# Antibody replacements at a helical surface of a DUF3820 family protein

The binder covered a largely helical surface of a bacterial DUF3820 family protein. This surface combined a hydrophobic patch, exposed glutamates, and a polar stretch where a helix ran into a loop. The binder was an antibody Fv made of heavy and light variable domains. All structures and binding outcomes here were computed, not measured.

Target sequence: MQQPNPEILKELVIAQMPFGKYKGRILCDLPAYYLEWFAAKGFPEGKLGMQLATLYEIKTNGLGEILEGLKKLR

Starting binder: VH: EVQLVQSGAEVKKPGASVKVSCKASGYTFKLYTIHWVRQAPGQGLEWIGGILPILGLTKYRRKFQGRVTMTADTSTSTVYMELSSLRSEDTAVYYCTRTNRKLEGLDFAYWGQGTLVTVSS VL: DVQVTQSPSSLSASVGDRVTITCRSSQSILYGDGKTYLSWYLHKPGKAPQLLIYGVSNRLSGVPDRFSGSGSGTDFTLTISSLQPEDFATYYCLQSTYQTRTFGQGTKVEIK

Co-folded model of the target and the binder:
């Protein structure tokens, strides 16, 4: 099984949402419906947008078990 | 316009491997998961697995675990699916496909044209 | 894995007929967000599969309104209200709620 890039993944389990309804929430803990709202309306530009889009893809394509493992190590 | 263009048909012997490519265009390649689905003659559609290119993160159906490897090359916007230890029942048309975020779901909206892989002795 | 079974496996029909195809999952595919990730595809030989219905009942843009989807829990239905010549094909449902995606075995709609 191909191993994911740990640097990008580590950031998803420690970085915080910088604004909005879930300001301060760890990105990987954002509710799926909130990520889905961004997917429909457009993700923010820049690094945050990349992180949110990556989380959206992980959660909606059945790739989420790796995140649960990383959460236990933080 | 989202396009997925696959490599051409392959003929292989049992025990060999095959590597099918899927070149993507019209979207931010690394940020969308590509899935692979196949159909053997007279059979239904069968999901094989998927890859998220930005992470190289994969998920395979259990039946294919150990025989399938998916990789992505972000410099060429190309996903590869390699199936090893081929058997005659692996003869099928193999499709790459991508979901459409506008559809409120994990639905396969964009499809490659298909690649026929024939495994015969 | 969640099993998904279609009924019938095949049927013969004439242009203008109402066609109903069912899809049954071995367990509920209602996800914790309140959504059900069930879609329907049309597939003709030599062509890629084509998405018709997503999220149980939402038609993809450009899909004729003679196609409709319904259902909940474990039981789902695709209805073609008045079959047209271009509708003779094999139809598949797909569950995407769980990590492993599962297609139904297909329903072949043939001309009578």
């Amino acid at each position: 099984m191909q191993q994911p890039n740990p640097e990008i993944l580590k950031e998803l389990v420690i970085a915080q949402m910088p604004f909005g309804k879930y300001k301060g929430r760890i990105l990987c803990d954002l509710p799926a419906y909130y990520l889905e709202w961004f997917a429909a309306k457009g993700f923010p530009e820049g690094k945050l947008g990349m992180q949110l889009a990556t989380l959206y893809e992980i959660k909606t394509n059945g790739l989420g078990e790796i995140l649960e493992g990383l959460k236990k190590l933080r | 316009e989202v396009q997925l263009v696959q490599s051409g048909a392959e003929v292989k012997k049992p025990g060999a491997s095959v590597k099918v490519s899927c070149k993507a265009s019209g979207y931010t390649f690394k940020l969308y998961t590509i899935h692979w689905v196949r159909q053997a003659p007279g059979q239904g559609l069968e999901w094989i697995g998927g890859i998220l290119p930005i992470l190289g993160l994969t998920k395979y159906r259990r039946k294919f675990q150990g025989r399938v490897t998916m990789t992505a090359d972000t410099s060429t916007s190309t996903v590869y699916m390699e199936l090893s230890s081929l058997r005659s029942e692996d003869t099928a048309v193999y499709y790459c496909t991508r979901t459409n975020r506008k559809l409120e779901g994990l639905d396969f909206a964009y499809w490659g044209q298909g690649t026929l892989v024939t495994v015969s002795s | 894995d969640v099993q998904v079974t279609q009924s019938p496996s095949s049927l013969s029909a004439s242009v203008g007929d109402r066609v109903t195809i069912t899809c049954r999952s071995s367990q509920s595919i209602l996800y914790g967000d309140g959504k059900t990730y069930l879609s329907w595809y049309l597939h003709k030989p030599g062509k890629a599969p084509q998405l018709l219905i997503y999220g149980v009942s939402n038609r993809l843009s450009g899909v004729p309104d003679r196609f409709s989807g319904s259902g909940s829990g474990t039981d789902f239905t695709l209805t073609i209200s008045s079959l047209q010549p271009e509708d003779f094909a094999t139809y598949y449902c797909l569950q995407s709620t769980y990590q492993t995606r599962t297609f139904g075995q297909g329903t072949k709609v043939e001309i009578k």

Residues were numbered sequentially along each chain, not by an antibody scheme. In the starting model, heavy Leu52, Ile54, Leu55 and Leu57 of CDR-H2 lay across the hydrophobic patch, which included target Ile8, Leu9, Met50, Ile58, Leu63 and Ile66. Heavy Arg101 formed a salt bridge with target Glu57, as did light Lys35 with target Glu36. Heavy Thr33, heavy His35 and light Arg101 made hydrogen bonds around the helix end at target Thr60 and Asn61. Each variant was built on the running best, initially this design.

## CDR-L1 and the acidic edge

Taken alone, the light K35D variant was predicted to bind the target far less tightly than the running best. Light Lys35 had rested against target Glu36 and paired with its charge. Aspartate shortened the side chain and reversed that charge, probably turning attraction into repulsion. The variant could not be placed reliably on the target, so this reading rested on the old contacts. Lysine was kept.

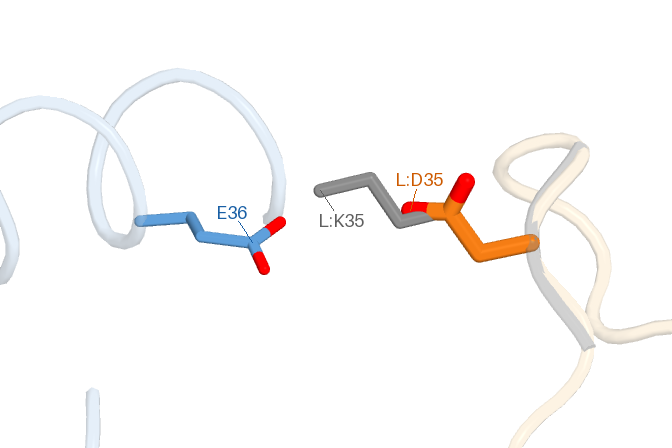
Light K35D laid onto the earlier design's pose beside target Glu36, with the old side chain gray, the new one orange and target residues blue. Throughout, dashed lines are the polar contacts of just the one model drawn; the text counts only contacts that most of the models share.

For heavy D107L together with light Y31D, the predicted change in binding was an increase. Neither position, in CDR-H3 and CDR-L1 respectively, touched the target consistently before or after. Elsewhere, heavy Thr33 lost its hydrogen bond to target Asn61. The contacts did not explain the gain, and neither replacement could be credited separately. Both were carried forward in the new running best.

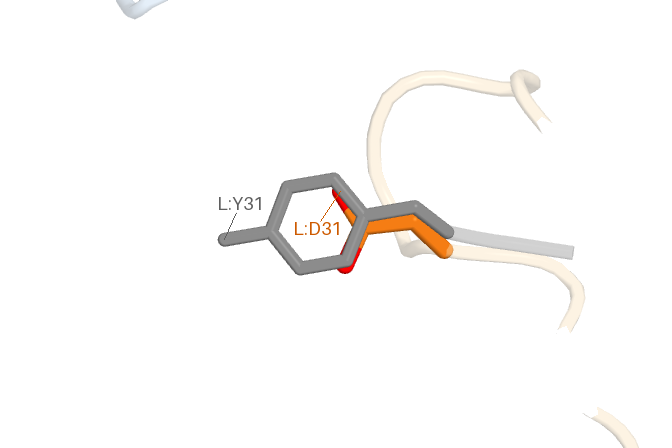
Light Y31D, with no target residue near enough to be drawn.

## Around target Glu57 and Asn61

Versus the running best, heavy T33L combined with light R101T was predicted to bind far worse. Heavy Thr33, in CDR-H1, had hydrogen-bonded to target Glu57 through both backbone and side chain while leaning on target Asn61. Leucine kept the backbone bond and the Asn61 contact and reached target Leu63, but had no hydroxyl to offer. In CDR-L3, light Arg101 had lain against target Asn61, whereas the shorter threonine made no lasting contact.

Other contacts shifted too: heavy Lys59 met target Leu63 as heavy Leu52 left it, and light Gln99 parted from target Gly62. This variant could not show how the loss divided between the replacements, and both were discarded.

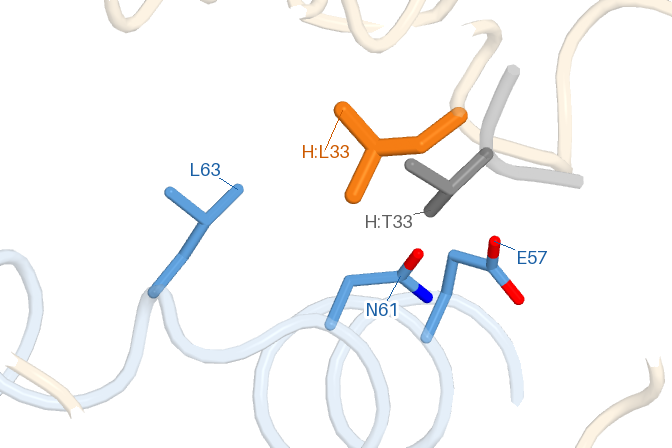
Heavy T33L with target Glu57, Asn61 and Leu63.

In the presence of heavy G105T, modelled binding appeared diminished. Heavy Gly105, in CDR-H3, had only grazed target Thr60, and threonine found no stable partner. So faint a contact explained little. Glycine permits backbone shapes that a branched residue resists, so the loop may have accommodated threonine poorly. Glycine stayed.

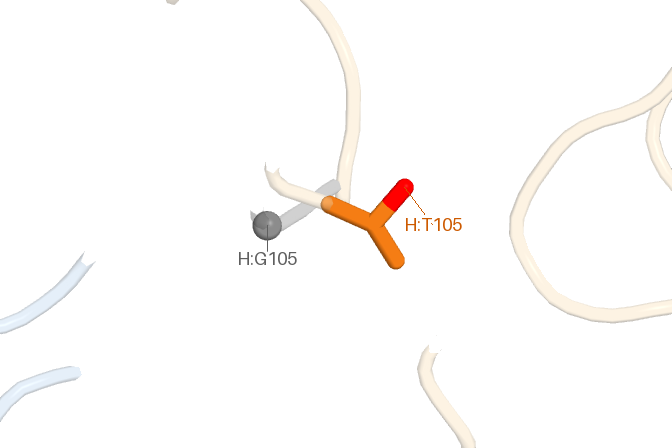
Heavy G105T, with no target residue within drawing distance.

With heavy R101D, the binder was predicted to hold the target far less firmly. This CDR-H3 arginine had lain along target Tyr56 and Glu57 and formed a salt bridge with the glutamate. The variant gave no dependable model of the complex. Aspartate probably lacked the reach for that packing and brought a negative charge toward an acidic partner. Arginine was retained.

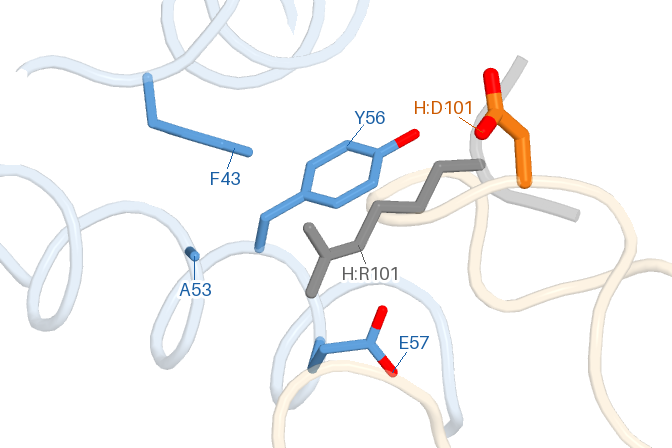
Heavy R101D laid onto the earlier design's pose, with target Phe43, Ala53, Tyr56 and Glu57.

Taken alone, the heavy T33M variant was expected to bind more tightly than the running best. Methionine gave up threonine's side-chain hydrogen bond to target Glu57, preserved the backbone bond, and settled against target Leu63 as well as Asn61. Elsewhere, heavy Leu31 gained contact with target Met50, and light Arg101 gained a hydrogen bond to target Asn61. Heavy Leu55 lost a backbone bond with target Asn5, and heavy Arg101 lost its packing against target Glu57 while keeping the salt bridge.

A flexible nonpolar chain seemed to suit this border of the hydrophobic patch. Leucine had made the same direct contacts, which suggested, without proving, that light R101T had contributed to that earlier loss. Heavy T33M joined the running best.

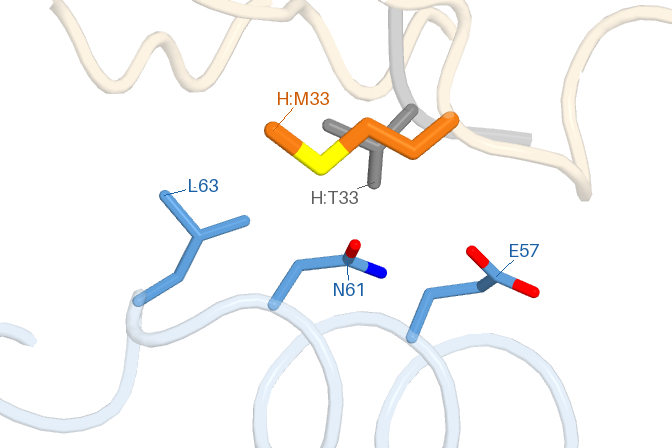
Heavy T33M with target Glu57, Asn61 and Leu63.

## The heavy loops along the target helix

For heavy L31A, the computed change in binding was a decrease. Heavy Leu31, in CDR-H1, had covered target Met50 and Ala53, whereas alanine merely brushed those residues and target Glu57. Heavy Lys30 moved against target Met50 and heavy Ile54 against target Thr54, but this apparently did not make up for the lost nonpolar cover. Leucine remained.

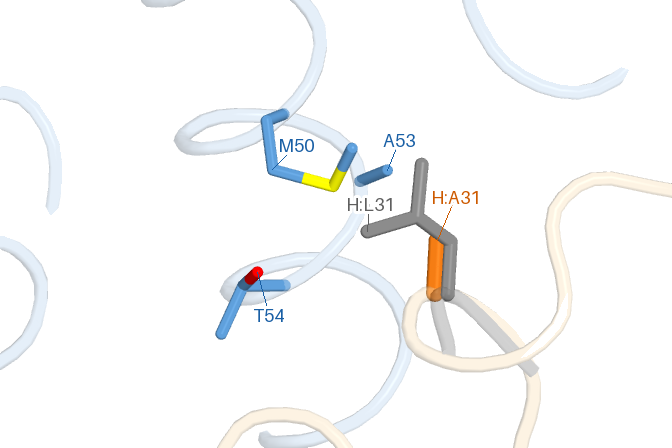
Heavy L31A with target Met50, Ala53 and Thr54.

Versus the running best, heavy Y32N with heavy G105L bound far worse in the prediction. Heavy Tyr32 had made only glancing contact with target Glu57, as had heavy Gly105 with target Tyr56. No trustworthy arrangement of the complex emerged, and those marginal contacts did not account for so large a loss. Removing an aromatic ring from CDR-H1 or adding bulk to CDR-H3 could have changed the loop shapes. Both variants that replaced heavy Gly105 had fared poorly, although its share here was unknown. Neither replacement was kept.

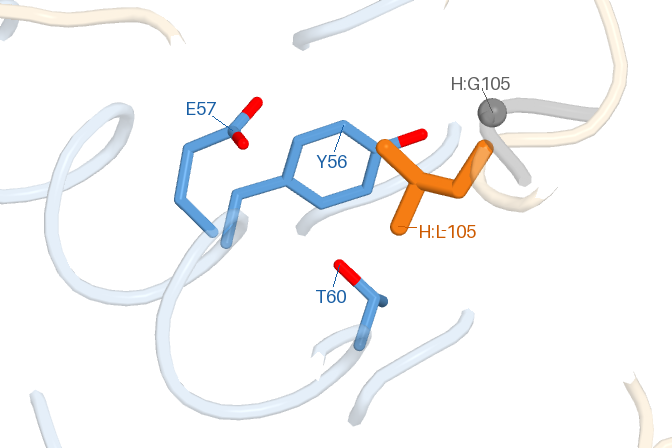
Heavy G105L with target Tyr56, Glu57 and Thr60.

In the presence of heavy L31W and heavy L52N, predicted binding appeared greatly diminished. Heavy Leu31 had sat on target Met50 and Ala53, and heavy Leu52 against target Glu57 and Leu63. The variant's position on the target was too uncertain to assign new contacts. Tryptophan may have crowded the helix face, while asparagine may have put a polar amide where a hydrocarbon fitted better. The effects could not be separated, and both leucines stayed.

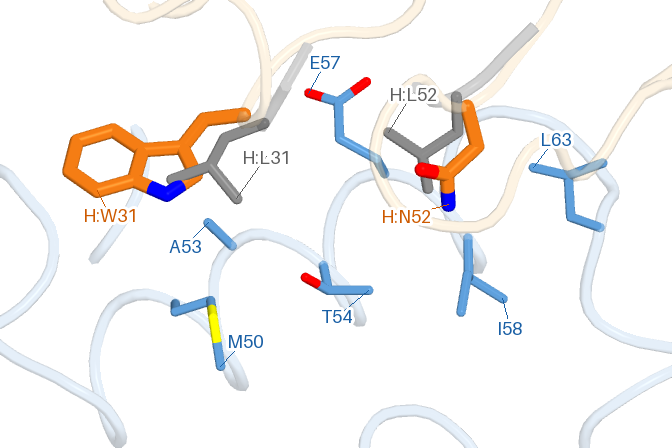
Heavy L31W and L52N laid onto the earlier design's pose, with target residues including Met50, Ala53, Glu57 and Leu63.

## The helix end and adjoining loop

With light Q99Y, the modelled binder held the target far less firmly. Light Gln99, in CDR-L3, had rested on target Gly62. Tyrosine spread across target Thr60, Asn61 and Gly62 and hydrogen-bonded to the backbone of target Lys59. These broader contacts did not explain the loss. Fitting a large ring against the polar turn may have cost more in strain or displaced water than it returned. Glutamine was kept.

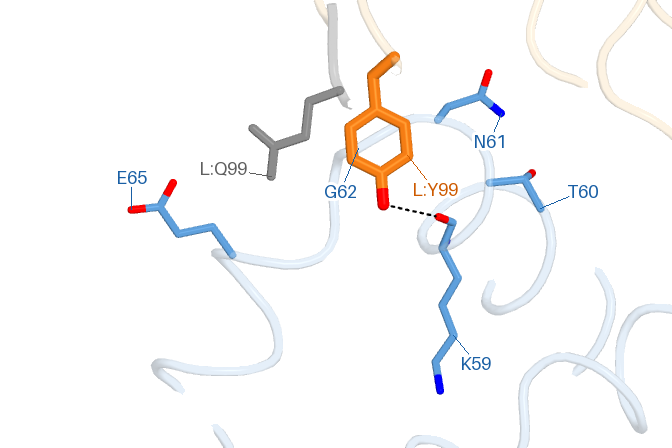
Light Q99Y with target Lys59, Thr60, Asn61, Gly62 and Glu65.

Taken alone, the heavy M33H variant was predicted to bind far less tightly than the running best. Heavy Met33 had fitted against target Asn61 and Leu63, with its backbone bonded to target Glu57. Histidine yielded no reliable bound structure. Since the site had accepted small, polar threonine and preferred flexible methionine, a rigid polar ring probably fitted badly, with shape mattering as well as polarity. Methionine stayed.

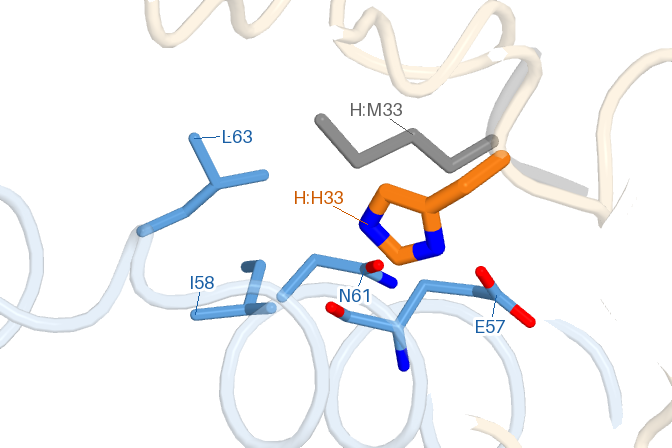
Heavy M33H laid onto the earlier design's pose, with target Glu57, Ile58, Asn61 and Leu63.

For light T97D, the predicted change in binding was a large increase. Light Thr97, in CDR-L3, had made no persistent target contact, and aspartate only skimmed target Thr60. The larger changes were nearby. Light Tyr98 gained packing against target Ala32 and a hydrogen bond to target Glu36, light Asp33 met target Tyr33, and light Gln99 left target Gly62. The aspartate therefore seemed to act indirectly, perhaps by settling the loop so that its neighbouring tyrosine lay better against the target. It was carried forward in the new running best.

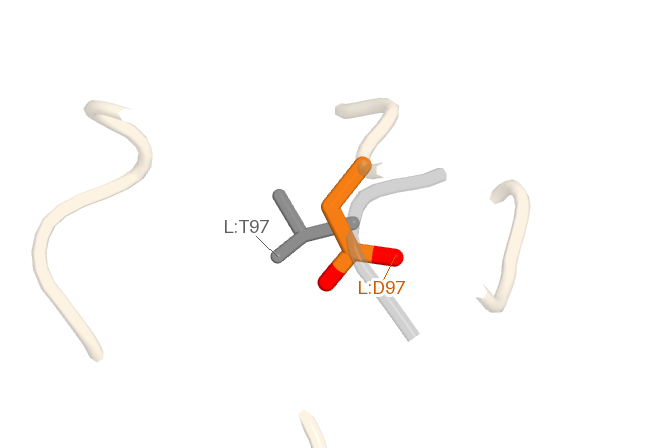
Light T97D, with no target residue close enough to be shown.

Versus the running best, light R101L was computed to bind far worse. Light Arg101 had hydrogen-bonded to target Asn61 and the backbone of target Thr60. Leucine's side chain could donate no such bonds and made no steady contact. Farther away, heavy Leu31 lost target Met50 and Ala53, and light Asp33 lost target Tyr33, although heavy Lys59 and heavy Arg101 gained some packing. As with threonine earlier, a shorter residue had failed to engage the helix end, suggesting that a long hydrogen-bond donor was needed. Arginine remained.

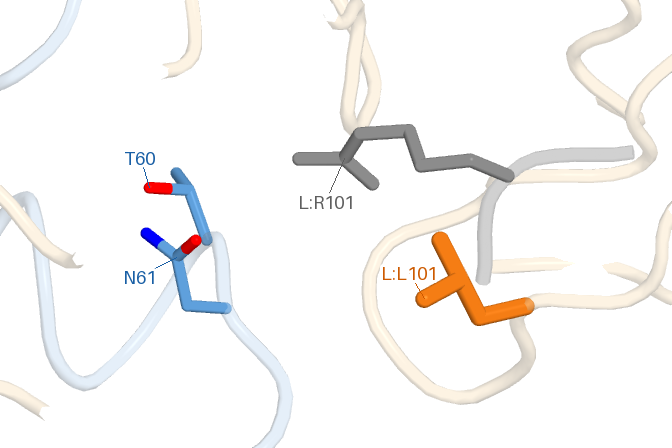
Light R101L with target Thr60 and Asn61.

## CDR-H3 and CDR-H2

In the presence of heavy E104V, predicted binding appeared essentially unaffected. Neither glutamate nor valine at this CDR-H3 position engaged the target consistently, which probably explained the tolerance. Light Asp33 no longer sat near the like charge of target Glu36, but that brought no evident benefit. The running best kept glutamate.

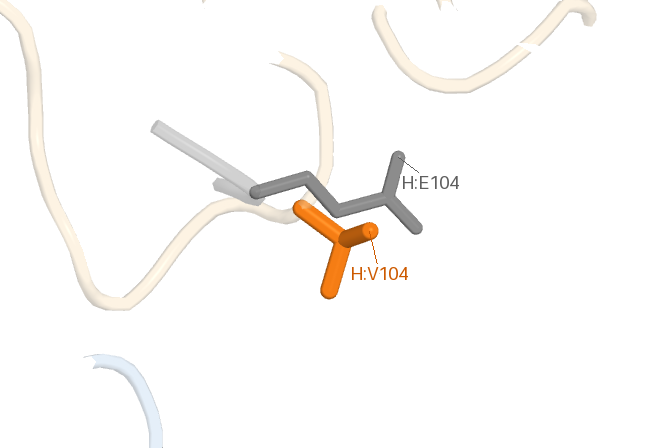
Heavy E104V, with no target residue near enough to appear.

With heavy R101M, the binder was expected to hold the target far less firmly. In the running best, heavy Arg101 lay against target Ala39, Phe43 and Tyr56 and paired with target Glu57. Methionine touched target Phe43, Tyr56 and Glu57 but could not form the salt bridge. Among other shifts, the heavy Gly105 backbone gained a hydrogen bond to target Tyr56, while light Tyr98 lost its bond to target Glu36. Together with the aspartate variant, this suggested that the site needed positive charge as well as a long chain. Arginine was kept.

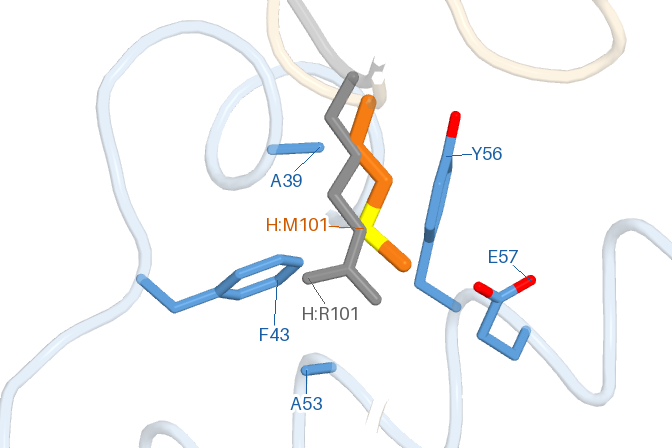
Heavy R101M with target Ala39, Phe43, Ala53, Tyr56 and Glu57.

Taken alone, the heavy L57V variant was predicted to bind about as tightly as the running best. Heavy Leu57, in CDR-H2, had covered target Ile58, Leu63 and Ile66. Valine kept target Leu63 and Ile66 and exchanged target Ile58 for Pro4. Heavy Met33 lost its backbone bond to target Glu57, and heavy Leu52 left target Leu63. This part of the patch seemed to accept either aliphatic side chain, and valine was not adopted.

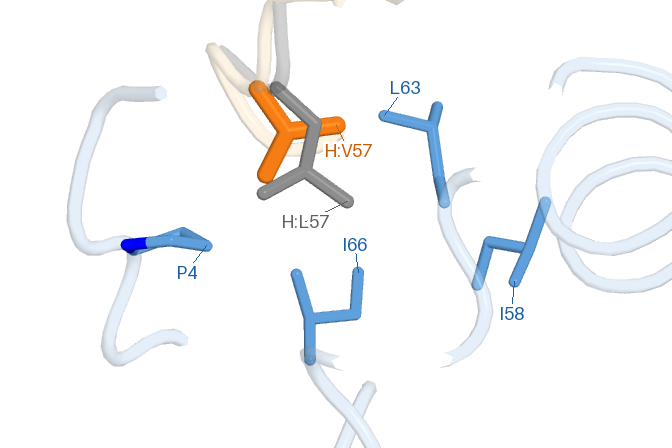
Heavy L57V with target Pro4, Ile58, Leu63 and Ile66.

## The whole interface

The overall best design carried heavy T33M and D107L with light Y31D and T97D. It was predicted to bind far better than the starting design, and its interface was modelled with confidence.

Final binder: VH: EVQLVQSGAEVKKPGASVKVSCKASGYTFKLYMIHWVRQAPGQGLEWIGGILPILGLTKYRRKFQGRVTMTADTSTSTVYMELSSLRSEDTAVYYCTRTNRKLEGLLFAYWGQGTLVTVSS VL: DVQVTQSPSSLSASVGDRVTITCRSSQSILDGDGKTYLSWYLHKPGKAPQLLIYGVSNRLSGVPDRFSGSGSGTDFTLTISSLQPEDFATYYCLQSDYQTRTFGQGTKVEIK

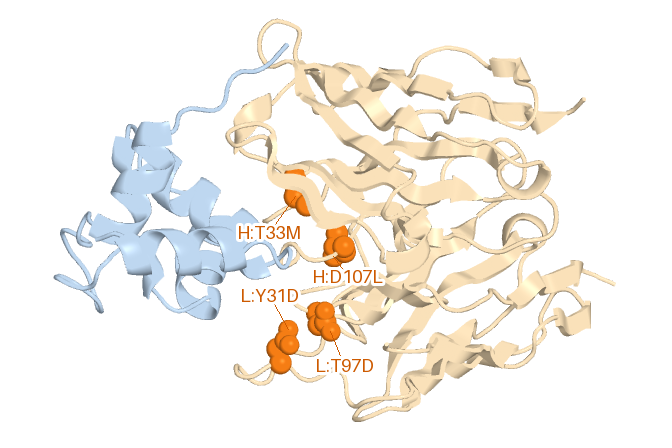
The whole final complex, with the target pale blue, the binder pale orange and the side chains that differ from the start as orange spheres.

The predictions favored long, positively charged side chains facing the target's glutamates: heavy Arg101 at target Glu57 and light Lys35 at target Glu36. At the helix end they favored a far-reaching hydrogen-bond donor, light Arg101, for target Thr60 and Asn61, beside the untested heavy His35.

They also favored nonpolar cover, with heavy Leu31 on target Met50 and Ala53 and flexible heavy Met33 against target Asn61 and Leu63. Aliphatic CDR-H2 residues covered the hydrophobic patch, where heavy position 57 accepted leucine or valine. Aspartate was preferred at light position 97, possibly because it helped light Tyr98 reach target Ala32 and Glu36.

The changes to avoid, by these predictions, were acids in place of the salt-bridging residues, neutral replacements for either interface arginine, alanine at heavy position 31, histidine at heavy position 33, tyrosine at light position 99 and, more tentatively, added bulk at heavy Gly105.